Serial mutation of a nanobody against a bacterial SHOCT domain-containing protein

Target, SHOCT domain-containing protein (bacterial; possibly one domain of it): MPSQWETFVDTLIAGGKQIAKDELKILISLSKEDANDFIRSQGEKLERYLDLLAAGQITKEEFELLVKDLKDLTEMRALELQVAAKASAQRLVAGVTKLIIEGLLKLV

Starting nanobody, numbered, like the target, sequentially along the chain shown: DVQLQASGGGSVQAGGSLRLSCVASQNILSKYIMGWYRQVPGSQRERVALIDDDIKLYAGSVEGRFTISRDNAKNSIYLQMNNLKPEDSAVYYCRAMGKTSYWGQGTQVTVSS

Structure prediction before any mutation:
Amino acid sequence: MPSQWETFVDTLIAGGKQIAKDELKILISLSKEDANDFIRSQGEKLERYLDLLAAGQITKEEFELLVKDLKDLTEMRALELQVAAKASAQRLVAGVTKLIIEGLLKLV
Amino acid sequence: DVQLQASGGGSVQAGGSLRLSCVASQNILSKYIMGWYRQVPGSQRERVALIDDDIKLYAGSVEGRFTISRDNAKNSIYLQMNNLKPEDSAVYYCRAMGKTSYWGQGTQVTVSS
């Protein structure tokens, strides 16, 4: 059963928007299934923020601020992580930047 | 069904401090984004602060003066308001944001010059 954000994004794609939904879903899934507790927590927060935006429970402005803070916190904490978890943090930071900040947010 | 109870409002002179409290009826703080909003008569509610675990956001007008925090053991969030200004006068509401939103009843903050 698709998450609420997936249905929302499907509606945008049907309306002609070009959104890398599969890449975003992979980013979230990998983060939520990461061996590191911090990375899993960040993945869960990211999906929660997307779902809240899709449900209209937070505004676009609130969503943008939350995901930027999530990105910044992840980037800062990566400096202190073990190699595998650091790589996961870097992937998450890059994915949020490319797929959400430079992607989805321009289209909503 | 979640109930939120806000308290701690009152009257204070400019430059003073107040601490607002919001108690949830259920253990929900780890599952919801919690926040404080305020409303002056004739305006819409505006976001003051949000908290989600380690992530905190503040309105620009209160940054550096207000601090949001949580105490999971007491099922509560707080808003420490320092260096209060007359423009901070409002009814303050707490909010829990999940699949639906729950709002507390307001608590009045009045800042005199």

Every structure and every effect on binding reported here was computed; none was measured in the laboratory.

1. Round 1 tested D52P in CDR2 of the starting nanobody. Asp52 formed a salt bridge with the target's Arg48, and it both hydrogen-bonded to and packed against the target's Tyr49. Predicted affinity was much lower with proline, and the starting design remained the running best. The model gave no reliable placement for Pro52, so its contacts could not be read. A likely reason is that proline has no charge to offer Arg48.

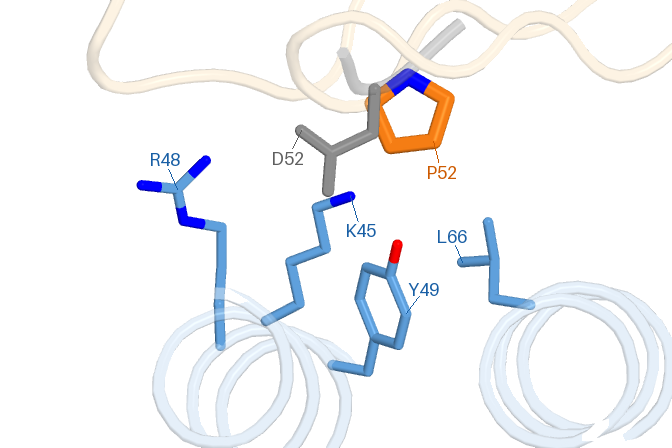
Close-up of D52P, with the old side chain in gray, the new one in orange and the target's Lys45, Arg48, Tyr49 and Leu66 in blue. Dashes in these pictures mark polar contacts in a single prediction; the text follows the consensus of the predictions, so the two can differ.

2. Round 2 combined S30D in CDR1 with M97A in CDR3. Ser30 had no lasting contact with the target, while Met97 sat at the edge of the interface, with only marginal contact to the target's Leu52, Gln57 and Ile58. Predicted affinity was higher for the pair, which became the running best. Asp30 now came into slight contact with the target's Arg48, and Ala97 kept its light contact with Leu52 and Gln57 but not Ile58. A negative charge near Arg48 may have helped, although the two mutations were not separated.

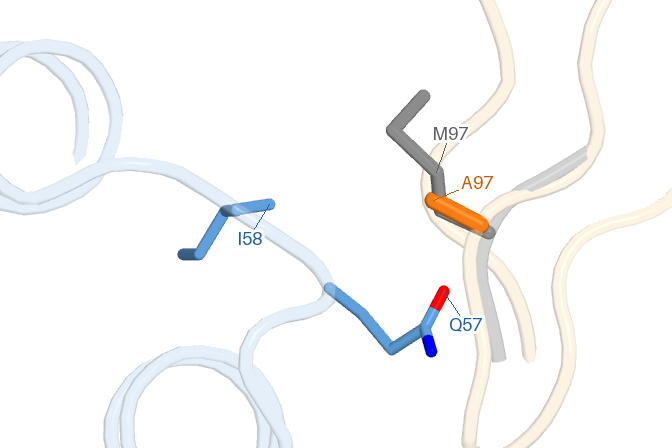
Close-up of M97A, with the target's Gln57 and Ile58.

3. D52E/L57F, both in CDR2, made up round 3. Asp52 still held the target's Arg48 and Tyr49, and Leu57 packed against the target's Leu65, Leu66 and Asp69. The double mutant's predicted affinity was much lower, so the running best did not change. Neither new side chain was placed with confidence. Both are larger than the residues they replaced, which may have disturbed the fit, but this round could not say which one mattered.

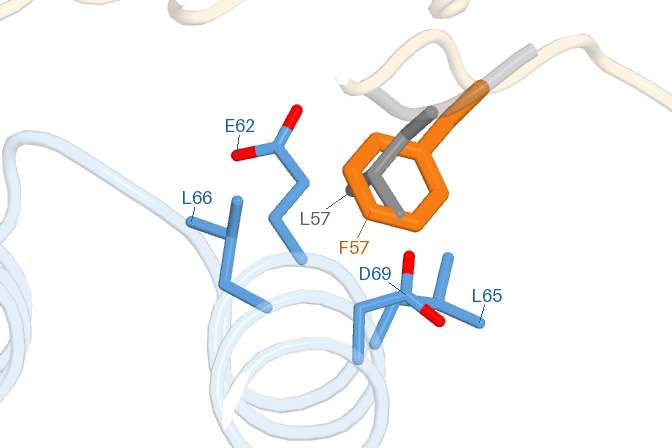
Close-up of L57F, with the target's Glu62, Leu65, Leu66 and Asp69.

4. In round 4 the running best received D52G/D53G/A97P. Besides the Asp52 contacts with Arg48 and Tyr49, this altered Asp53, which packed against the target's Lys45 and formed a salt bridge with it, and Ala97, which lay lightly against Leu52 and Gln57. Much lower predicted affinity followed, and the triple mutant was dropped. No dependable set of contacts emerged for it. The loss of two negative charges facing Arg48 and Lys45 probably contributed, but the effect of A97P could not be separated.

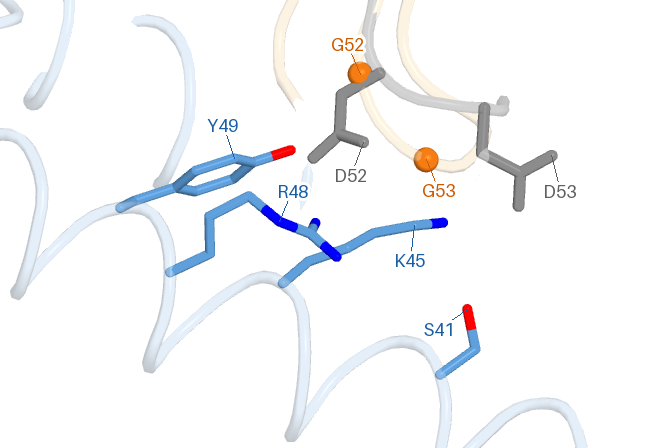
Close-up of D52G and D53G, laid onto the earlier design's pose, with the target's Ser41, Lys45, Arg48 and Tyr49.

5. Round 5 joined D30Y in CDR1 to R95F and S101R in CDR3. Asp30 had only slight contact with Arg48; the Arg95 side chain hydrogen-bonded to the backbone of the target's Gln57, and Ser101 also hydrogen-bonded to Gln57. Predicted affinity was lower, and the running best stood. Tyr30 stayed in slight contact with Arg48, and Phe95 had no lasting contact. Arg101 made hydrogen bonds with Gln57 through both its backbone and its side chain, and added a salt bridge with the target's Glu62. These gains did not rescue the prediction, perhaps because the phenylalanine side chain cannot hydrogen-bond to Gln57.

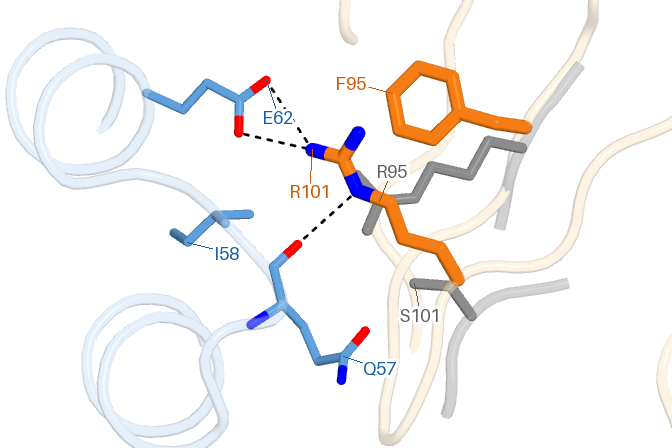
Close-up of S101R and R95F, with the target's Gln57, Ile58 and Glu62.

6. D52E was tested alone in round 6, on a running best in which Asp52 still paired with Arg48 and contacted Tyr49. Predicted affinity was again much lower, and aspartate was retained. Yet Glu52 was modelled with the same salt bridge, hydrogen bond and packing. The losses lay elsewhere in the binder: Arg47 lost a salt bridge with the target's Glu61, Asp54 its packing on Leu73, and Ile55 its packing on Leu70. The longer side chain may have shifted its surroundings, but the contacts at position 52 do not explain the size of the drop.

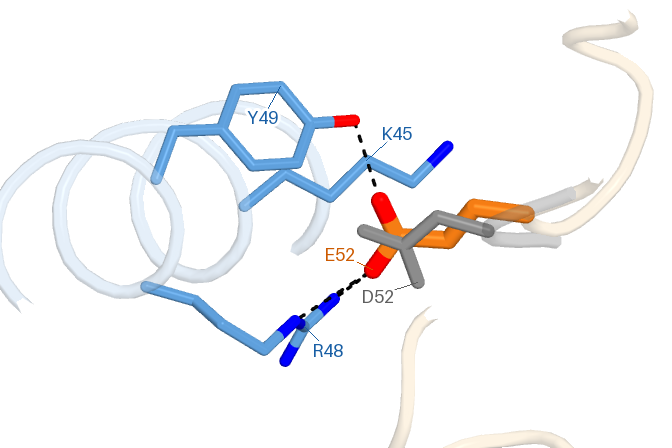
Close-up of D52E, with the target's Lys45, Arg48 and Tyr49.

7. Round 7 introduced L50D in CDR2 together with T100A and S101E in CDR3. Leu50 packed against the target's Glu62, Thr100 had marginal contact with Gln57, and Ser101 hydrogen-bonded to Gln57. For this triple mutant, predicted affinity was much lower, and the running best was kept. The new residues had no trustworthy placement. Putting an acidic residue at position 50, beside the acidic Glu62, may have caused repulsion, though the three changes were not tested apart.

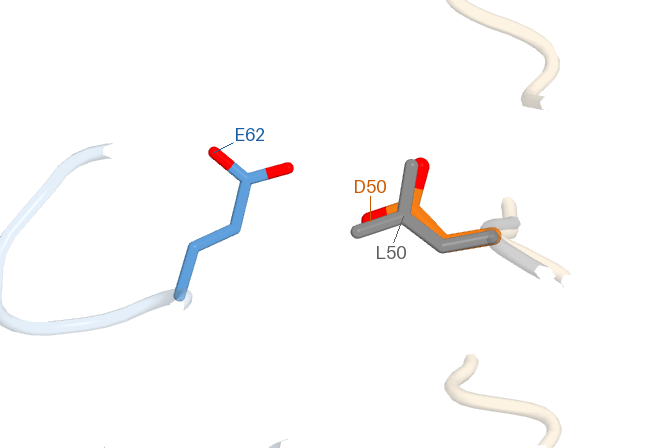
Close-up of L50D, with the target's Glu62.

8. The mutations in round 8 were D52N, G98D and S101I. Asp52 held Arg48 and Tyr49, Gly98 in CDR3 lay lightly against Leu52 and Gln57, and Ser101 hydrogen-bonded to Gln57. The model put predicted affinity much lower, leaving the running best in place. It gave no clear contacts for any of the three new residues. Asparagine is close to aspartate in size but uncharged, so a weaker attraction to Arg48 is one plausible factor among three changes.

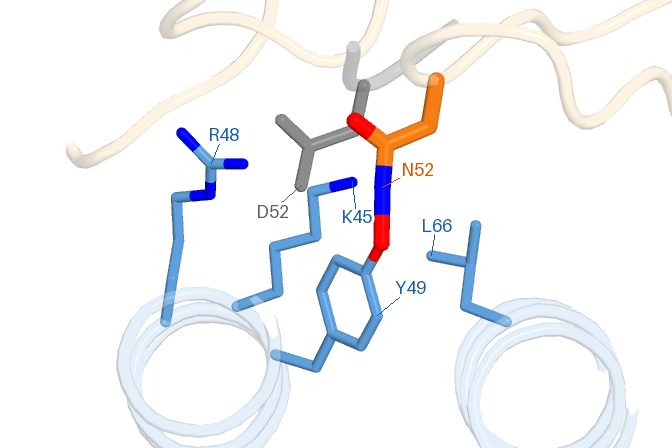
Close-up of D52N, with the target's Lys45, Arg48, Tyr49 and Leu66.

9. R95S was the only mutation in round 9. The Arg95 side chain hydrogen-bonded to the backbone of the target's Gln57. Predicted affinity was lower with serine, and Arg95 was kept. Ser95 had no lasting contact with the target, probably because its side chain is much shorter than arginine's.

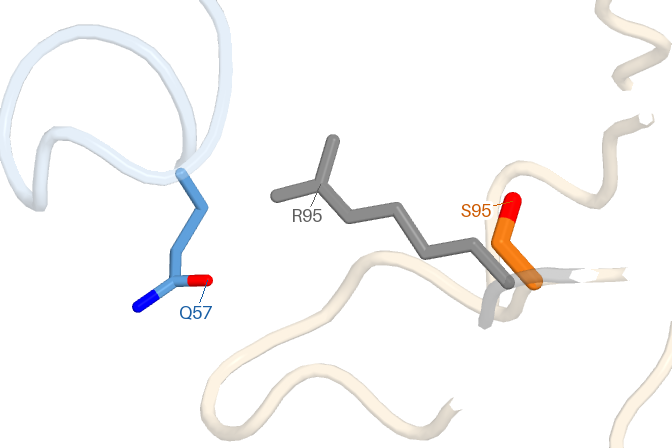
Close-up of R95S, with the target's Gln57.

10. Round 10 returned to position 52 with D52L alone, replacing the residue that bridged to Arg48 and contacted Tyr49. The result was much lower predicted affinity, and the running best was unchanged. No confident contacts were available for Leu52. Leucine is nonpolar and cannot form a salt bridge with Arg48, which is a likely part of the cause.

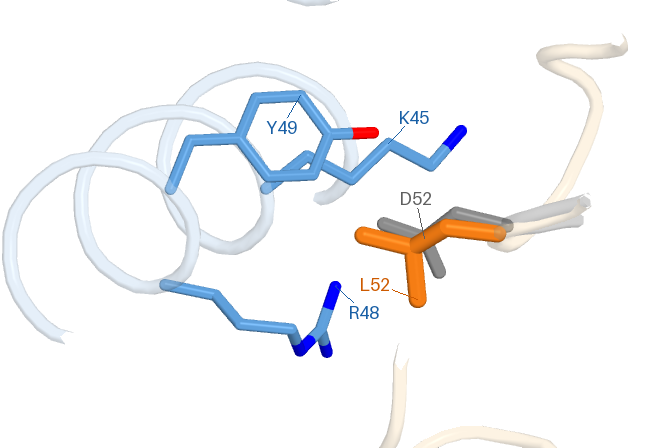
Close-up of D52L, laid onto the earlier design's pose, with the target's Lys45, Arg48 and Tyr49.

11. Round 11 made R95Y alone, again at the residue whose side chain hydrogen-bonded to the Gln57 backbone. Predicted affinity was lower, so arginine stayed. Tyr95 nevertheless kept that hydrogen bond. Elsewhere in the binder, Ile33 exchanged packing on Tyr49 for packing on Leu66, and Asp52 gained packing on Lys45, while Arg47 lost its salt bridge with Glu61 and Leu50 its packing on Glu62. Tyrosine lacks arginine's positive charge, which may matter, but the contacts at position 95 do not account for the decline.

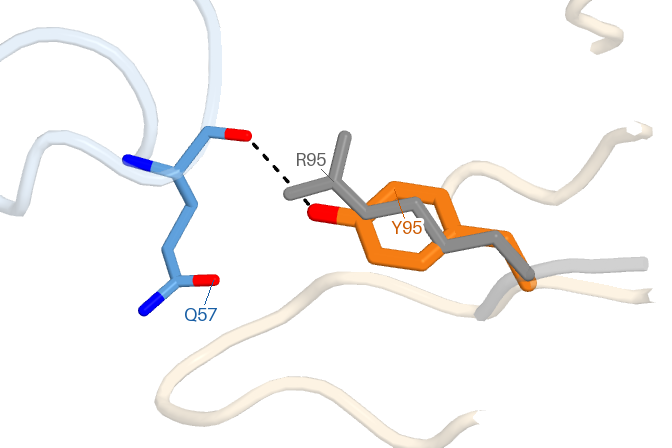
Close-up of R95Y, with the target's Gln57.

12. D53F/R95T/S101L formed round 12. Asp53 packed against and formed a salt bridge with the target's Lys45, while Arg95 and Ser101 both hydrogen-bonded to Gln57. Predicted affinity was much lower, and none of the three was carried forward. Their placements were too uncertain to interpret. Phenylalanine cannot replace aspartate's charge opposite Lys45, but changes at the two Gln57-contacting positions may have contributed as well.

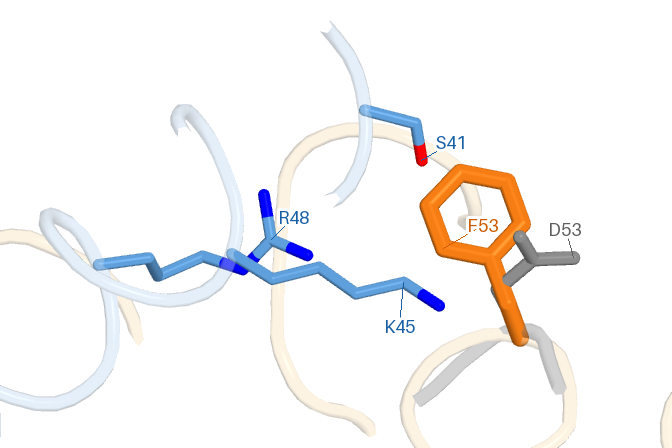
Close-up of D53F, with the target's Ser41, Lys45 and Arg48.

13. In round 13 the single mutation was I33M, in CDR1. Ile33 packed against the target's Tyr49 and Leu52. Predicted affinity was higher, and the design carrying Met33 became the running best. Met33 kept both contacts and added packing on Leu66, as might be expected of a longer nonpolar side chain. Asp52 also gained packing on Lys45. The Arg47 salt bridge with Glu61 and the Leu50 packing on Glu62 disappeared, the same two losses seen in round 11, so those losses alone do not predict a decline.

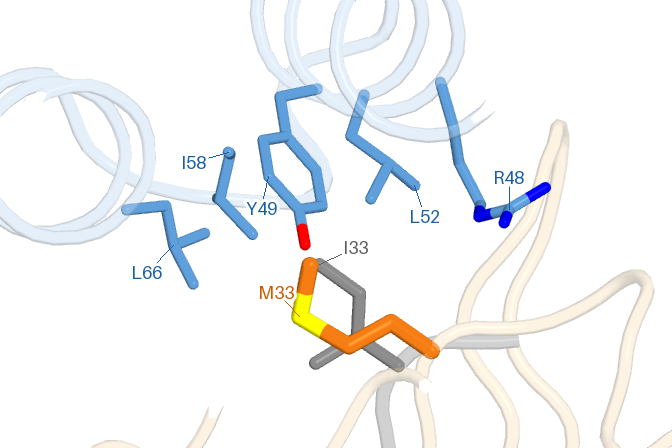
Close-up of I33M, with the target's Arg48, Tyr49, Leu52, Ile58 and Leu66.

14. Round 14 applied K56R/R95L/G98S to the new running best. Lys56 in CDR2 had marginal contact with the target's Asp69, the Arg95 side chain hydrogen-bonded to both the backbone and the side chain of Gln57, and Gly98 lay near Leu52 and Gln57. Predicted affinity was much lower, and the running best held. Arg56 stayed close to Asp69, Leu95 had no lasting contact, and Ser98 lay near Arg48 and Leu52. Leu57 gained packing on Glu62 and Ala97 on Leu52. The loss of hydrogen bonding at position 95 probably outweighed these gains, though the mutations were not separated.

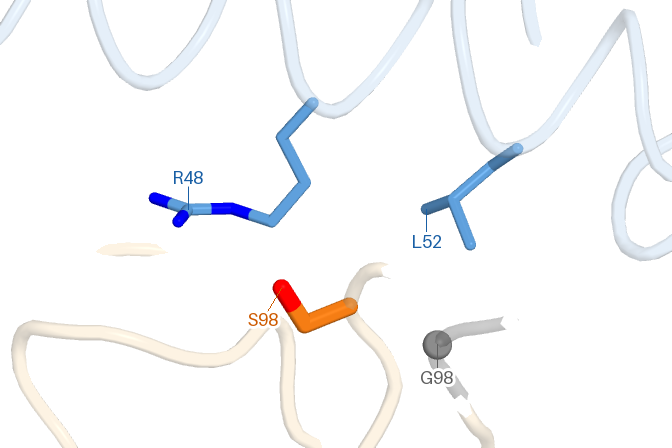
Close-up of G98S, with the target's Arg48 and Leu52.

15. Round 15 paired I55H in CDR2 with G98L in CDR3. Ile55 packed against the target's Lys45, Asp69, Leu70 and Leu73, while Gly98 had only light contact with Leu52 and Gln57. Much lower predicted affinity resulted, and both residues were retained. His55 kept only Asp69 and Leu70, and Leu98 touched the same residues as glycine had. Asp52 lost its packing on Lys45, and Asp54 lost both a salt bridge with Lys45 and its packing on Leu73. Weaker contact around Lys45 and Leu73 may explain part of the drop, but G98L could also have contributed.

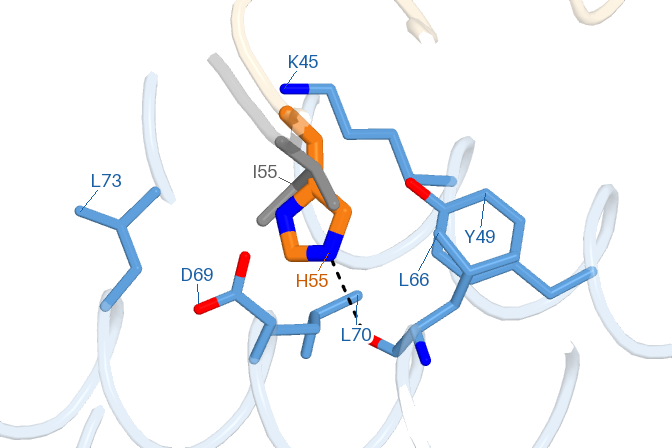
Close-up of I55H, with the target's Lys45, Tyr49, Leu66, Asp69, Leu70 and Leu73.

16. Round 16 combined Y32F in CDR1 with D52L and R95Y. Tyr32 was in slight contact with Arg48; Asp52 bridged to Arg48, hydrogen-bonded to Tyr49 and packed on Tyr49 and Lys45; Arg95 hydrogen-bonded to the backbone and side chain of Gln57. The triple mutant had much lower predicted affinity and was not carried forward. Its contacts could not be assigned with confidence. Loss of the charge at position 52 is again a likely contributor, consistent with D52L alone in round 10.

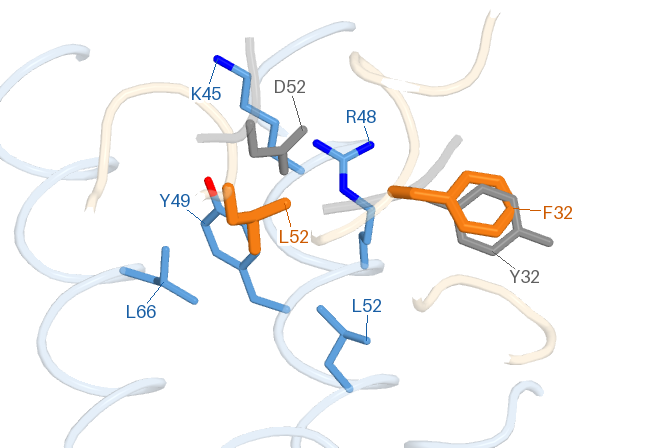
Close-up of D52L and Y32F, with the target's Lys45, Arg48, Tyr49, Leu52 and Leu66.

17. K56T was the sole mutation in round 17. Lys56 sat at the edge of the interface, in marginal contact with Asp69. Predicted affinity was essentially unchanged, and the running best kept its lysine. Thr56 stayed in similarly slight contact with Asp69. The positive charge of lysine therefore seems to add little here.

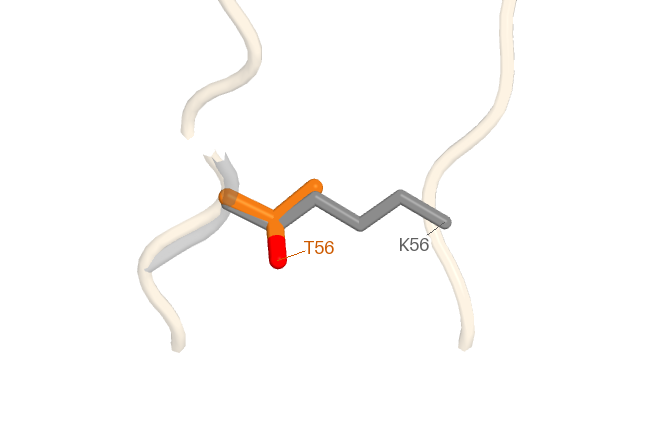
Close-up of K56T, with no target residue close enough to be drawn.

18. Round 18 brought together M33L in CDR1 and I55T and Y58L in CDR2. Met33 packed against Tyr49, Leu52 and Leu66; Ile55 packed against Lys45, Asp69, Leu70 and Leu73; Tyr58 had no lasting contact. Predicted affinity was higher, and the triple mutant became the running best. Leu33 kept Leu52 and Leu66 but not Tyr49. Thr55 packed on Asp69 and hydrogen-bonded to both Lys45 and Asp69, while Leu58 remained without contact. Asp53 exchanged its packing and salt bridge with Lys45 for a hydrogen bond to Ser41. A polar threonine may suit the charged pair Lys45 and Asp69, but the benefit cannot be assigned to one mutation.

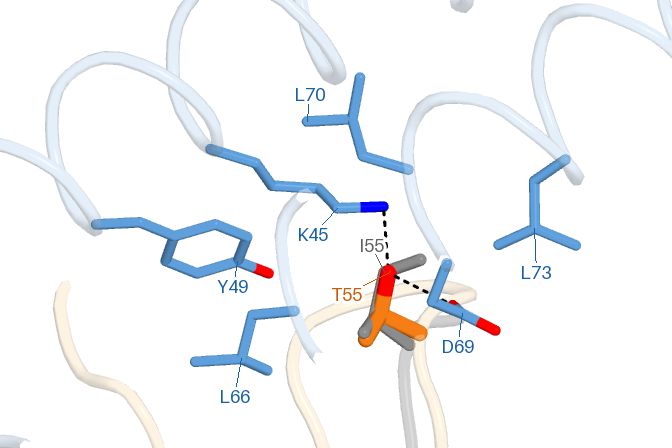
Close-up of I55T, with the target's Lys45, Tyr49, Leu66, Asp69, Leu70 and Leu73.

The round 18 design was the best overall, with much higher predicted affinity than the starting nanobody. It carried S30D, I33L, I55T, Y58L and M97A relative to the start.

Final design: DVQLQASGGGSVQAGGSLRLSCVASQNILDKYLMGWYRQVPGSQRERVALIDDDTKLLAGSVEGRFTISRDNAKNSIYLQMNNLKPEDSAVYYCRAAGKTSYWGQGTQVTVSS

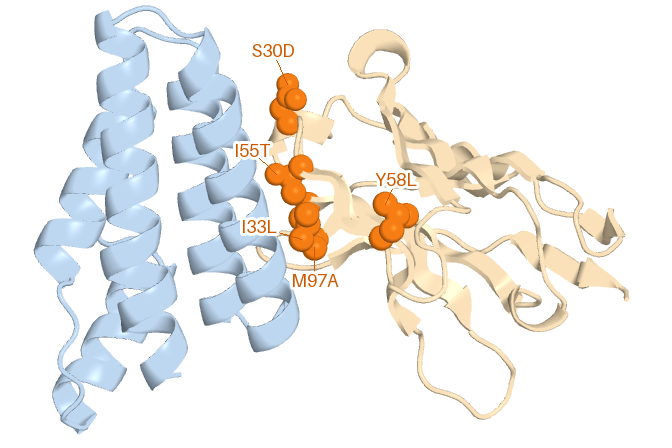
The whole final complex, with the target in pale blue, the binder in pale orange and the side chains that differ from the start as orange spheres.

The predictions favored a binder that places acidic residues of CDR2 against the target's basic patch. Asp52 was the least replaceable position tested: proline, glutamate and leucine each gave much lower predicted affinity alone, and glycine and asparagine did so in combinations. Charge alone was not enough, since glutamate kept the contacts and still fell. Asp54 paired with Lys45 in the final model. Asp53 also looked worth keeping, although glycine and phenylalanine there were tested only alongside other changes.

Position 33 favored a nonpolar side chain against Leu52 and Leu66. Methionine improved on isoleucine alone, while leucine was accepted only as part of a group. Leu57 packed on Leu65, Leu66 and Asp69, and its one replacement, phenylalanine, was never separated from D52E. At position 55, threonine belonged to a favorable group and histidine to an unfavorable one, so its preference remains tentative.

In CDR3, the predictions favored arginine at position 95, where its side chain hydrogen-bonded to Gln57. Serine and tyrosine each lowered predicted affinity alone, and no combination replacing Arg95 did better. Ser101 also contacted Gln57; its replacements all appeared in unfavorable groups, so its own importance is unresolved. The same caution applies to Gly98. Position 56 tolerated threonine, consistent with its marginal contact.

For this target, the predictions therefore favored keeping Asp52 and Arg95, maintaining a nonpolar residue at position 33, and avoiding the loss of acidic groups facing Lys45 and Arg48. They also counsel caution about placing an acidic residue at position 50, near Glu62, though that was tested only in a group.